User: The target is an archaeal transcriptional regulator of the ArsR family. What is the site like for this nanobody, numbering each chain sequentially?

Target: MVRLSNNTINLLKEDILSILYENSGRGMFTKEIARELRRDKEFTLQLLLEMKNVGWVDEVIGKNSRGIRKRWKISRELFEIWNKK

Starting nanobody: QVQLVESGGGLVQPGGSLRLSCAASGFNVGYYPTTWVRQAPGKGPEWIAVIVIFGATDRTDSTKGRFTISRDNAKNTLYLQMTSLKPEDTALYYCAKSEGIREPPDYRGPGTQVTVSS

The predicted pose of the binder on its target:
């Protein structure tokens, strides 16, 4: 397990938010976010869960064919604050 | 240990300005929602403004745009810039931290008194 500084972790979380903002329409799967970050999927999921806990992102349930698929999006609350001007 | 300490209150004439400060320790103000709240004597607390990640803010309509929340991440300090002060703005002003946008505050400071005398 690689020990990363708090600053590095925070920068990765900011990168995740930027990625999700650019893809706000449909949201993104964890593996897609991990690919953009060039990080492993399990580590990326850990960051996303921490961000969900503080209300920055949510898992959105979608359905294809016959399966339930979960995508990540910026939370409605944060998105509204972020676009309010 | 989380701690919030407000300063910058005082006595001011109507129409005046004040900048309140909230020095935080034990957490990073850049990554938790932080708010200003005021409480006038005999009244319940009134939410004023919140600042969240990337510096996005929201504020109550009741102050008619006269109060602006901001922060300085390098100093781990939250600010409330108050302008065009009125007697009805007289209150104890305190800052508070939440664990998330949907969570109630779990820490607050003791507050700083603002008194606007006519």
């Amino acid at each position: 397990m690689v020990r990363l500084s708090n600053n590095t972790i925070n920068l990765l979380k900011e990168d995740i938010l930027s990625i999700l903002y650019e893809n706000s329409g449909r949201g993104m799967f964890t593996k897609e976010i991990a690919r953009e970050l060039r990080r492993d999927k399990e580590f990326t999921l850990q960051l996303l869960l921490e961000m969900k806990n503080v209300g920055w992102v949510d898992e959105v349930i979608g359905k294809n064919s016959r399966g339930i698929r979960k995508r990540w999006k910026i939370s409605r609350e944060l998105f509204e604050i972020w676009n309010k001007k | 240990q989380v701690q919030l300490v407000e300063s910058g209150g005082g006595l001011v004439q109507p129409g005046g300005s004040l900048r309140l400060s909230c020095a935080a320790s034990g957490f990073n103000v850049g990554y938790y929602p932080t708010t200003w709240v005021r409480q006038a004597p005999g009244k319940g607390p009134e939410w004023i403004a919140v600042i969240v990640i990337f510096g996005a803010t929201d504020r109550t309509d009741s102050t008619k745009g006269r109060f602006t929340i901001s922060r300085d991440n390098a100093k781990n300090t939250l600010y409330l810039q108050m302008t065009s002060l009125k007697p009805e703005d007289t209150a104890l002003y305190y800052c508070a931290k939440s664990e998330g946008i949907r969570e109630p505050p779990d820490y607050r400071g003791p507050g700083t008194q603002v008194t606007v005398s006519s």

Expert: The site is mostly helical, with some loop and strand, and mixes hydrophobic and charged residues. All structures and binding effects here are computed, not measured.

User: Should R102G, in the binder's CDR3, be considered a gain-of-binding substitution?

Expert: No, it is predicted to lose binding, so Arg102 stays. Neither design has a reliable pose, so contacts cannot explain why.

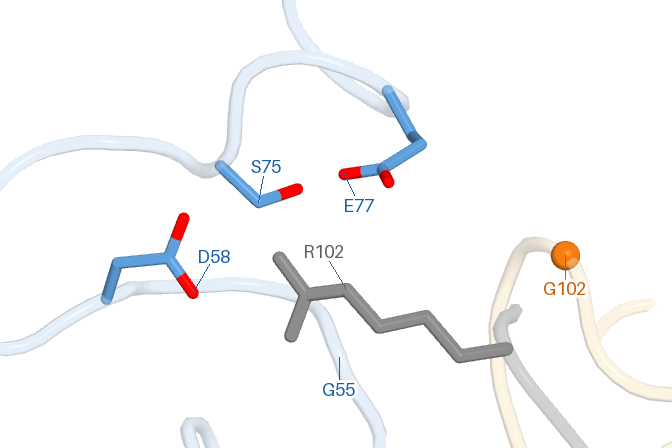
R102G near target Asp58 and Glu77, with the old side chain gray, the new orange and target residues blue. Each close-up shows one of several predicted models, with close polar atoms joined by dashes; some don't hold up in repeat predictions, and the text doesn't count them.

User: For A56L, in CDR2, which way does binding move?

Expert: Sharply upward in the prediction, making this the running best. A confident pose emerges, with Leu56 against target Leu78 and Trp82. The longer side chain probably reaches hydrophobic surface that alanine cannot.

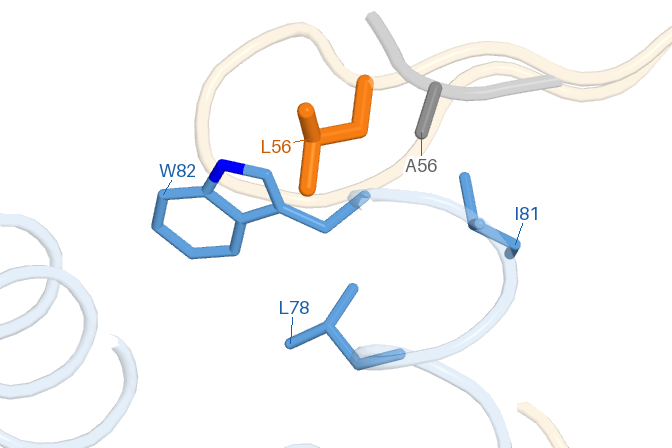
A56L near target Leu78, Ile81 and Trp82.

User: Is I53Y with I101T worse than the running best?

Expert: Yes, predicted to be far worse, with no dependable pose. Binder Ile53 had touched target Leu17, Trp56 and Leu78, while binder Ile101 lay against target Gly55, Trp56 and Glu77 and shared a backbone hydrogen bond with Val54. Either substitution could disturb this packing.

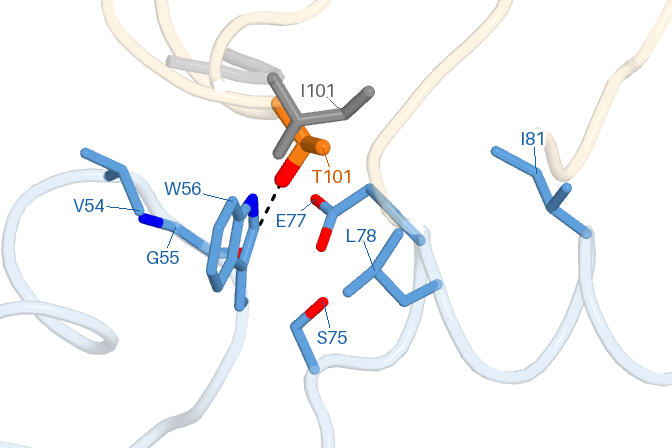
I101T near target Val54, Trp56 and Glu77.

User: Does I53F with R102K gain binding?

Expert: No, predicted binding falls steeply and the pose becomes uncertain. Phenylalanine may crowd Ile53's hydrophobic niche, and lysine may not reproduce Arg102's salt bridges to target Asp58 and Glu77.

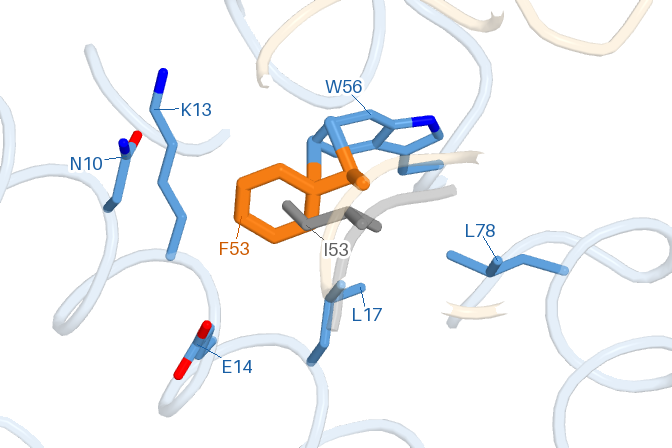
I53F near target Leu17, Trp56 and Leu78.

User: Which direction does I53V with R102W take?

Expert: Steeply downward in the model, with no trustworthy placement. Valine shortens a hydrophobic contact residue, and tryptophan cannot form arginine's salt bridges, but their effects are not separated here.

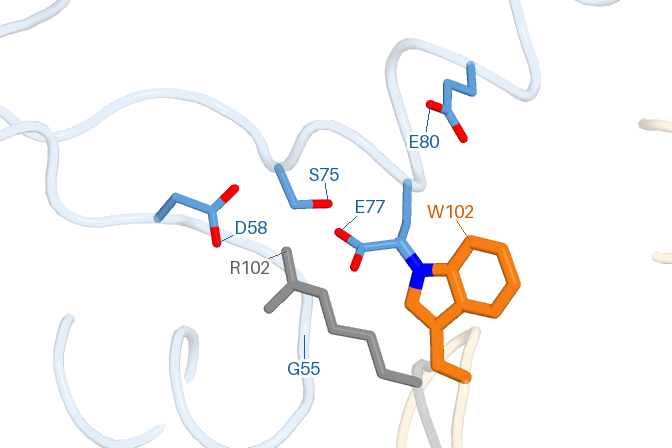
R102W near target Asp58, Glu77 and Glu80.

User: Is G100Y, in CDR3, worse than the running best?

Expert: Yes, far worse by prediction. Gly100 only grazes target Val54, and with tyrosine no convincing pose remains. There may be too little room for a ring.

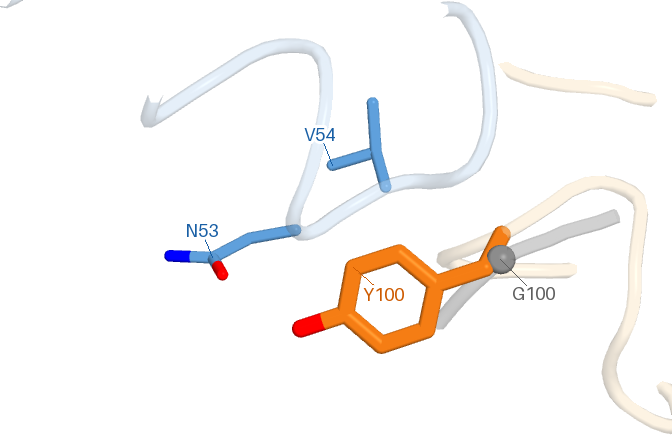
G100Y near target Asn53 and Val54.

User: Is Y31F, in CDR1, with R102F a gain?

Expert: No, it is a large predicted loss, leaving the pose unresolved. Tyr31 gives up the hydroxyl that bonded to target Glu50's backbone, and position 102 loses its charge. The missing salt bridges are a plausible cause, though not isolated.

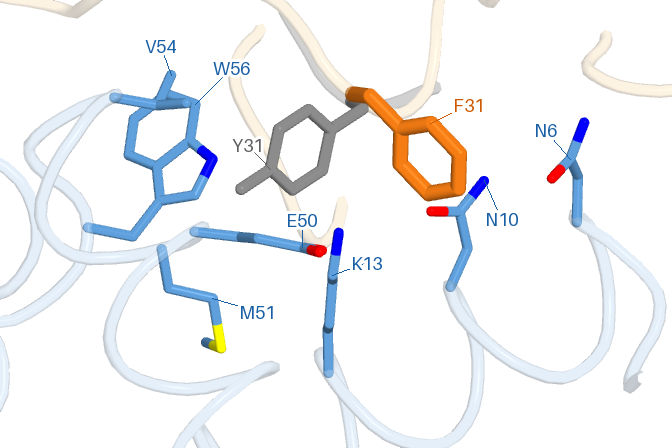
Y31F laid onto the earlier design's pose, near target Lys13, Glu50 and Trp56.

User: Where does binding go with L56I and D58Q, both in CDR2?

Expert: Far downward, the prediction says, with no settled pose. Glutamine removes binder Asp58's salt bridge to target Lys84, while isoleucine's earlier branching may fit target Leu78 and Trp82 poorly.

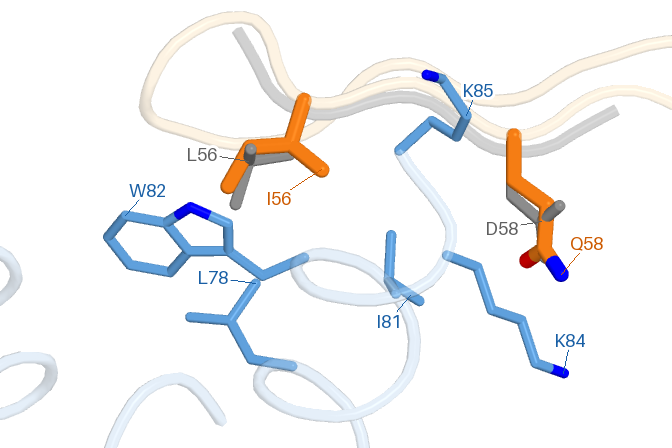
L56I and D58Q near target Leu78, Trp82 and Lys84.

User: Is R102K alone worse than the running best?

Expert: Yes, predicted to be much worse despite keeping the charge. Lysine retains the salt bridge to target Asp58 but loses the one to Glu77, and binder Tyr31, Pro33 and Val52 lose contacts with target Trp56. Arginine's broad guanidinium group apparently spans both acids, which may steady the wider interface.

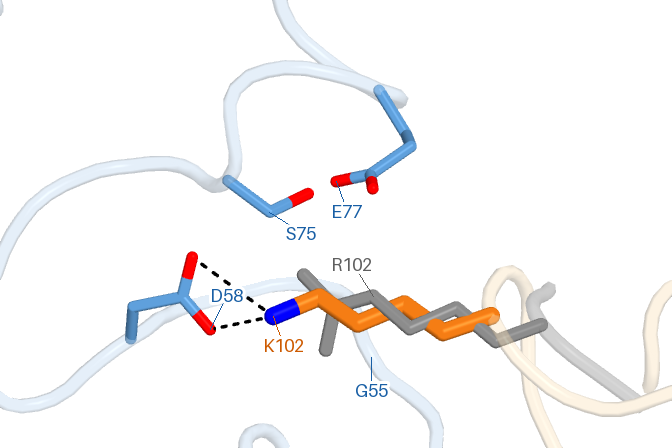
R102K near target Asp58 and Glu77.

User: Should Y31W with F54V count as a gain?

Expert: No, it loses predicted binding. Trp31 shifts to target Asn6 and Asn10, giving up tyrosine's packing against Lys13, Val54 and Trp56. In the binder's CDR2, Val54 keeps target Glu14 but no longer reaches Trp82. Either loss could matter.

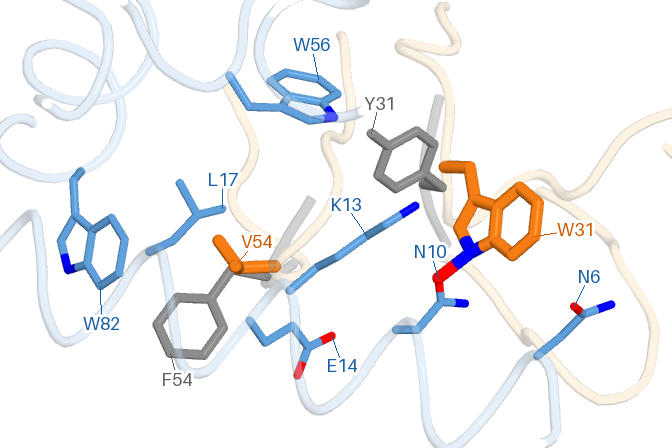
Y31W and F54V near target Asn10, Glu14 and Trp82.

User: For Y31F with G100N, what is the direction of change?

Expert: Strongly upward in the prediction, and both enter the running best. Phe31 loses the hydrogen bond to target Glu50 but nestles against Glu50 and Met51 as well as Lys13, Val54 and Trp56. Asn100 bonds to target Asn53's backbone and rests on Val54.

Elsewhere, binder Asn28 and Pro33 gain contacts with target Asn10 and Val54 respectively, while binder Leu56 leaves target Leu78. Snugger ring burial and new hydrogen bonds may both help, so neither substitution gets sole credit.

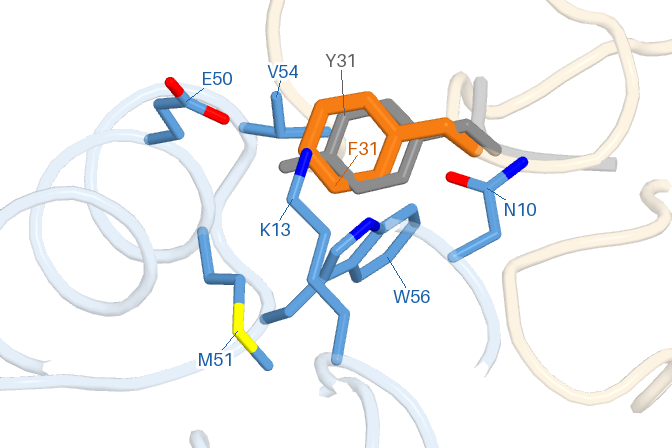
Y31F near target Glu50, Met51, Val54 and Trp56.

User: Is Y32D, in CDR1, worse than this running best?

Expert: Yes, modelled binding is weaker. Tyr32 leans on target Val54, whereas aspartate only brushes Val54 and Trp56. A short, charged side chain probably covers this hydrophobic surface poorly.

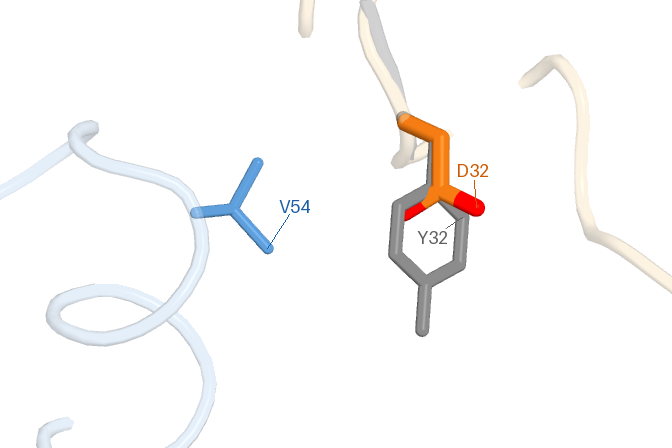
Y32D near target Val54.

User: Does I53V alone gain binding?

Expert: No, it is expected to lose binding. Valine still meets target Leu17, Trp56 and Leu78, but binder Val52 loses target Leu78. Being one carbon smaller, valine probably fills the niche less fully.

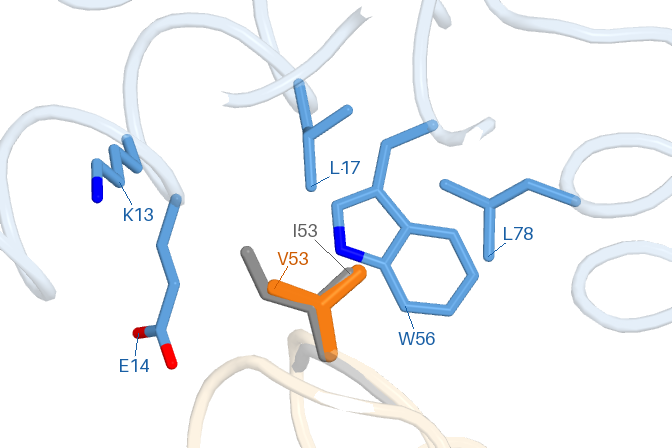
I53V near target Leu17, Trp56 and Leu78.

User: Which way does P33A, in CDR1, move binding?

Expert: Far downward in the model. Pro33 touches target Val54 and Trp56, while alanine keeps only Trp56. Proline's ring may also hold the loop in shape.

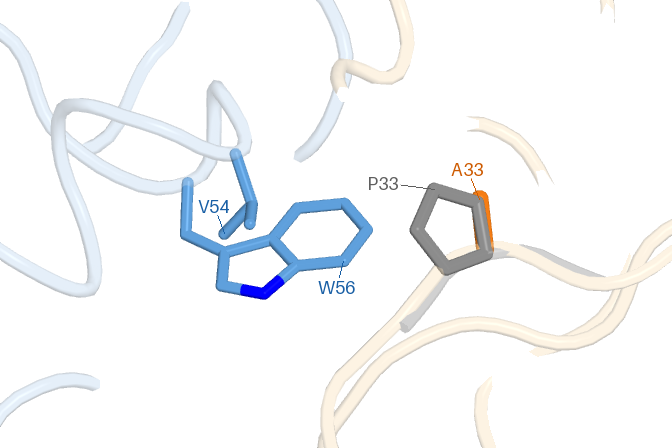
P33A near target Val54 and Trp56.

User: Is F31I with F54W worse than the running best?

Expert: Yes, predicted to be far worse. Ile31 keeps its backbone bond to target Trp56, but its side chain leaves the ring's pocket for Asn10. Binder Asn28 and Pro33 also lose contacts. Trp54 adds target Ser18 and Ile74, yet that wider reach does not rescue the pair.

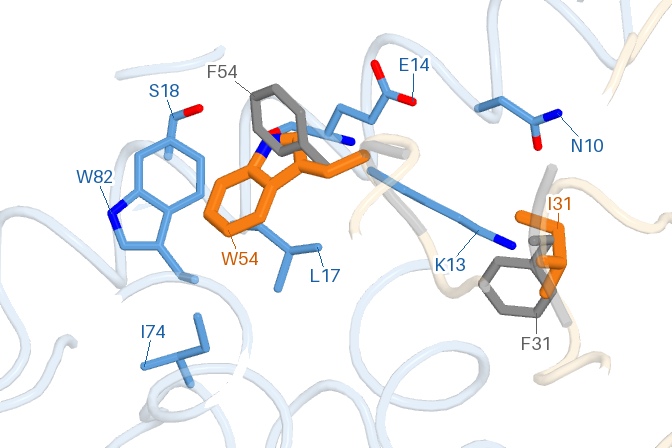
F54W and F31I near target Asn10, Ser18, Ile74 and Trp82.

User: Is N28D, in CDR1, with F54M a gain-of-binding design?

Expert: Yes, it gains predicted binding and becomes the running best. Asp28 keeps the hydrogen bond to target Asn10, Met54 keeps target Glu14, Leu17 and Trp82, and binder Val52 loses target Leu78. These contacts do not explain the gain or show which substitution supplies it.

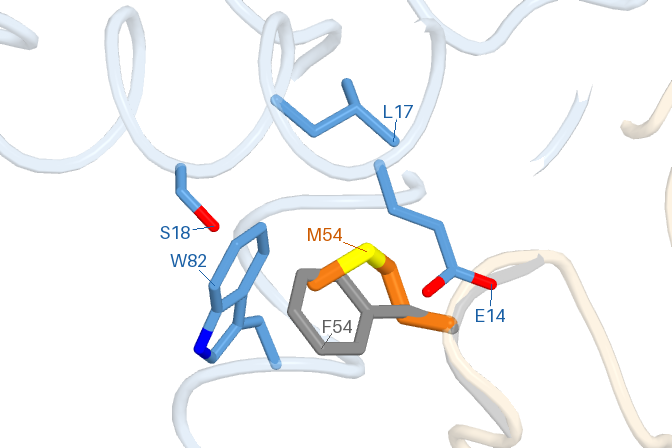
F54M near target Glu14, Leu17 and Trp82.

User: What direction does binding take for F31Y with I53V?

Expert: Downward, as computed. Tyr31 loses phenylalanine's contacts with target Glu50 and Met51, while Val53 keeps isoleucine's partners. Since I53V was unfavorable alone, the hydroxyl's share is uncertain.

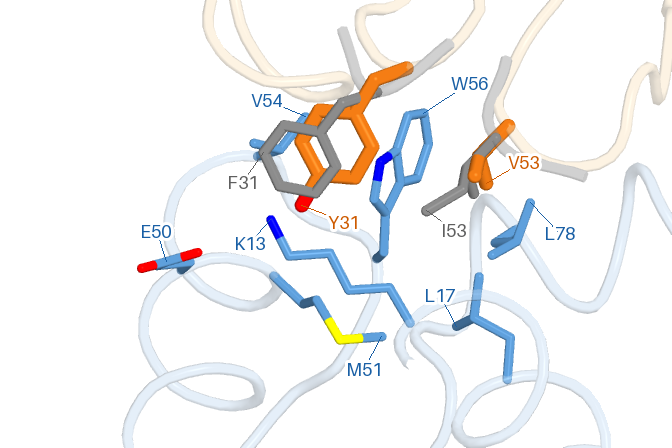
F31Y and I53V near target Leu17, Glu50, Met51 and Trp56.

User: Is F31W with P105F worse than the running best?

Expert: Yes, it is predicted to be worse. Trp31 keeps the same target neighbors, but binder Pro33 loses target Val54, perhaps nudged by the larger ring. Position 105, in CDR3, makes no lasting target contact either way, though replacing proline could alter the loop.

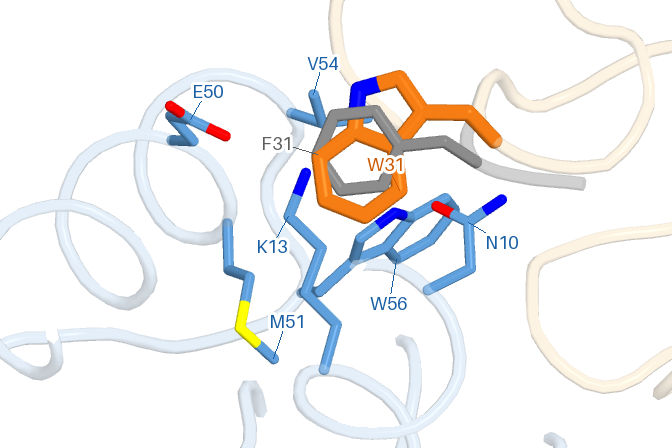
F31W near target Lys13, Met51, Val54 and Trp56.

User: Should D28T with R102L be considered a gain?

Expert: No, predicted binding drops greatly, and the binder cannot be placed reliably. Threonine may disturb the hydrogen bond to target Asn10, and leucine cannot form salt bridges with target Asp58 and Glu77. The latter fits the other losses at position 102.

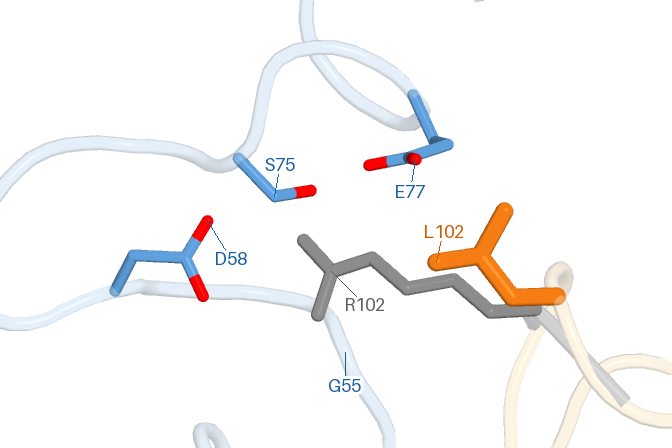
R102L laid onto the earlier design's pose, near target Asp58 and Glu77.

User: Which design is best overall?

Expert: The one carrying N28D, Y31F, F54M, A56L and G100N. It has a confidently modelled interface and is predicted to bind far better than the start.

Final nanobody: QVQLVESGGGLVQPGGSLRLSCAASGFDVGFYPTTWVRQAPGKGPEWIAVIVIMGLTDRTDSTKGRFTISRDNAKNTLYLQMTSLKPEDTALYYCAKSENIREPPDYRGPGTQVTVSS

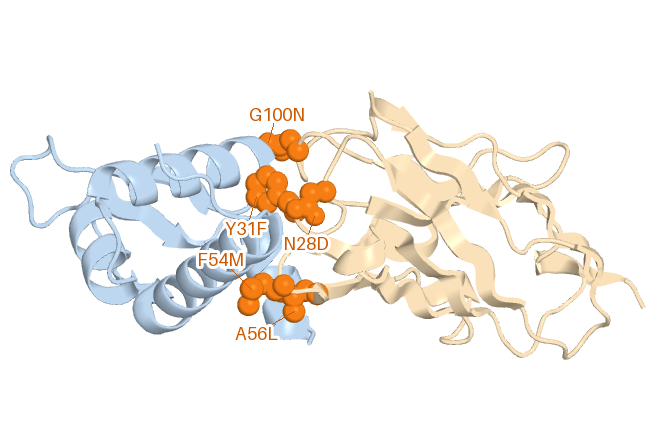
The final complex, target pale blue and binder pale orange, with side chains that differ from the start as orange spheres.

User: What does this target want from a binder?

Expert: The predictions favor closely fitted hydrophobic side chains. Binder Phe31, Tyr32, Pro33 and Ile101 gather around target Val54 and Trp56, while binder Val52, Ile53, Met54 and Leu56 cover the patch formed by target Leu17, Trp56, Leu78, Ile81 and Trp82.

Around that core, they favor arginine at 102 to bridge target Asp58 and Glu77, an acid at binder 58 facing target Lys84, and small hydrogen-bonding residues at 28 and 100 for target Asn10 and Asn53. Single substitutions support the choices at 32, 33, 53, 56 and 102, while the rest depend on paired changes or contacts alone.

The predictions argue against replacing binder Arg102, even with lysine, trimming the side chains at 33, 53 or 56, putting aspartate at 32, or placing a bulky ring at 100.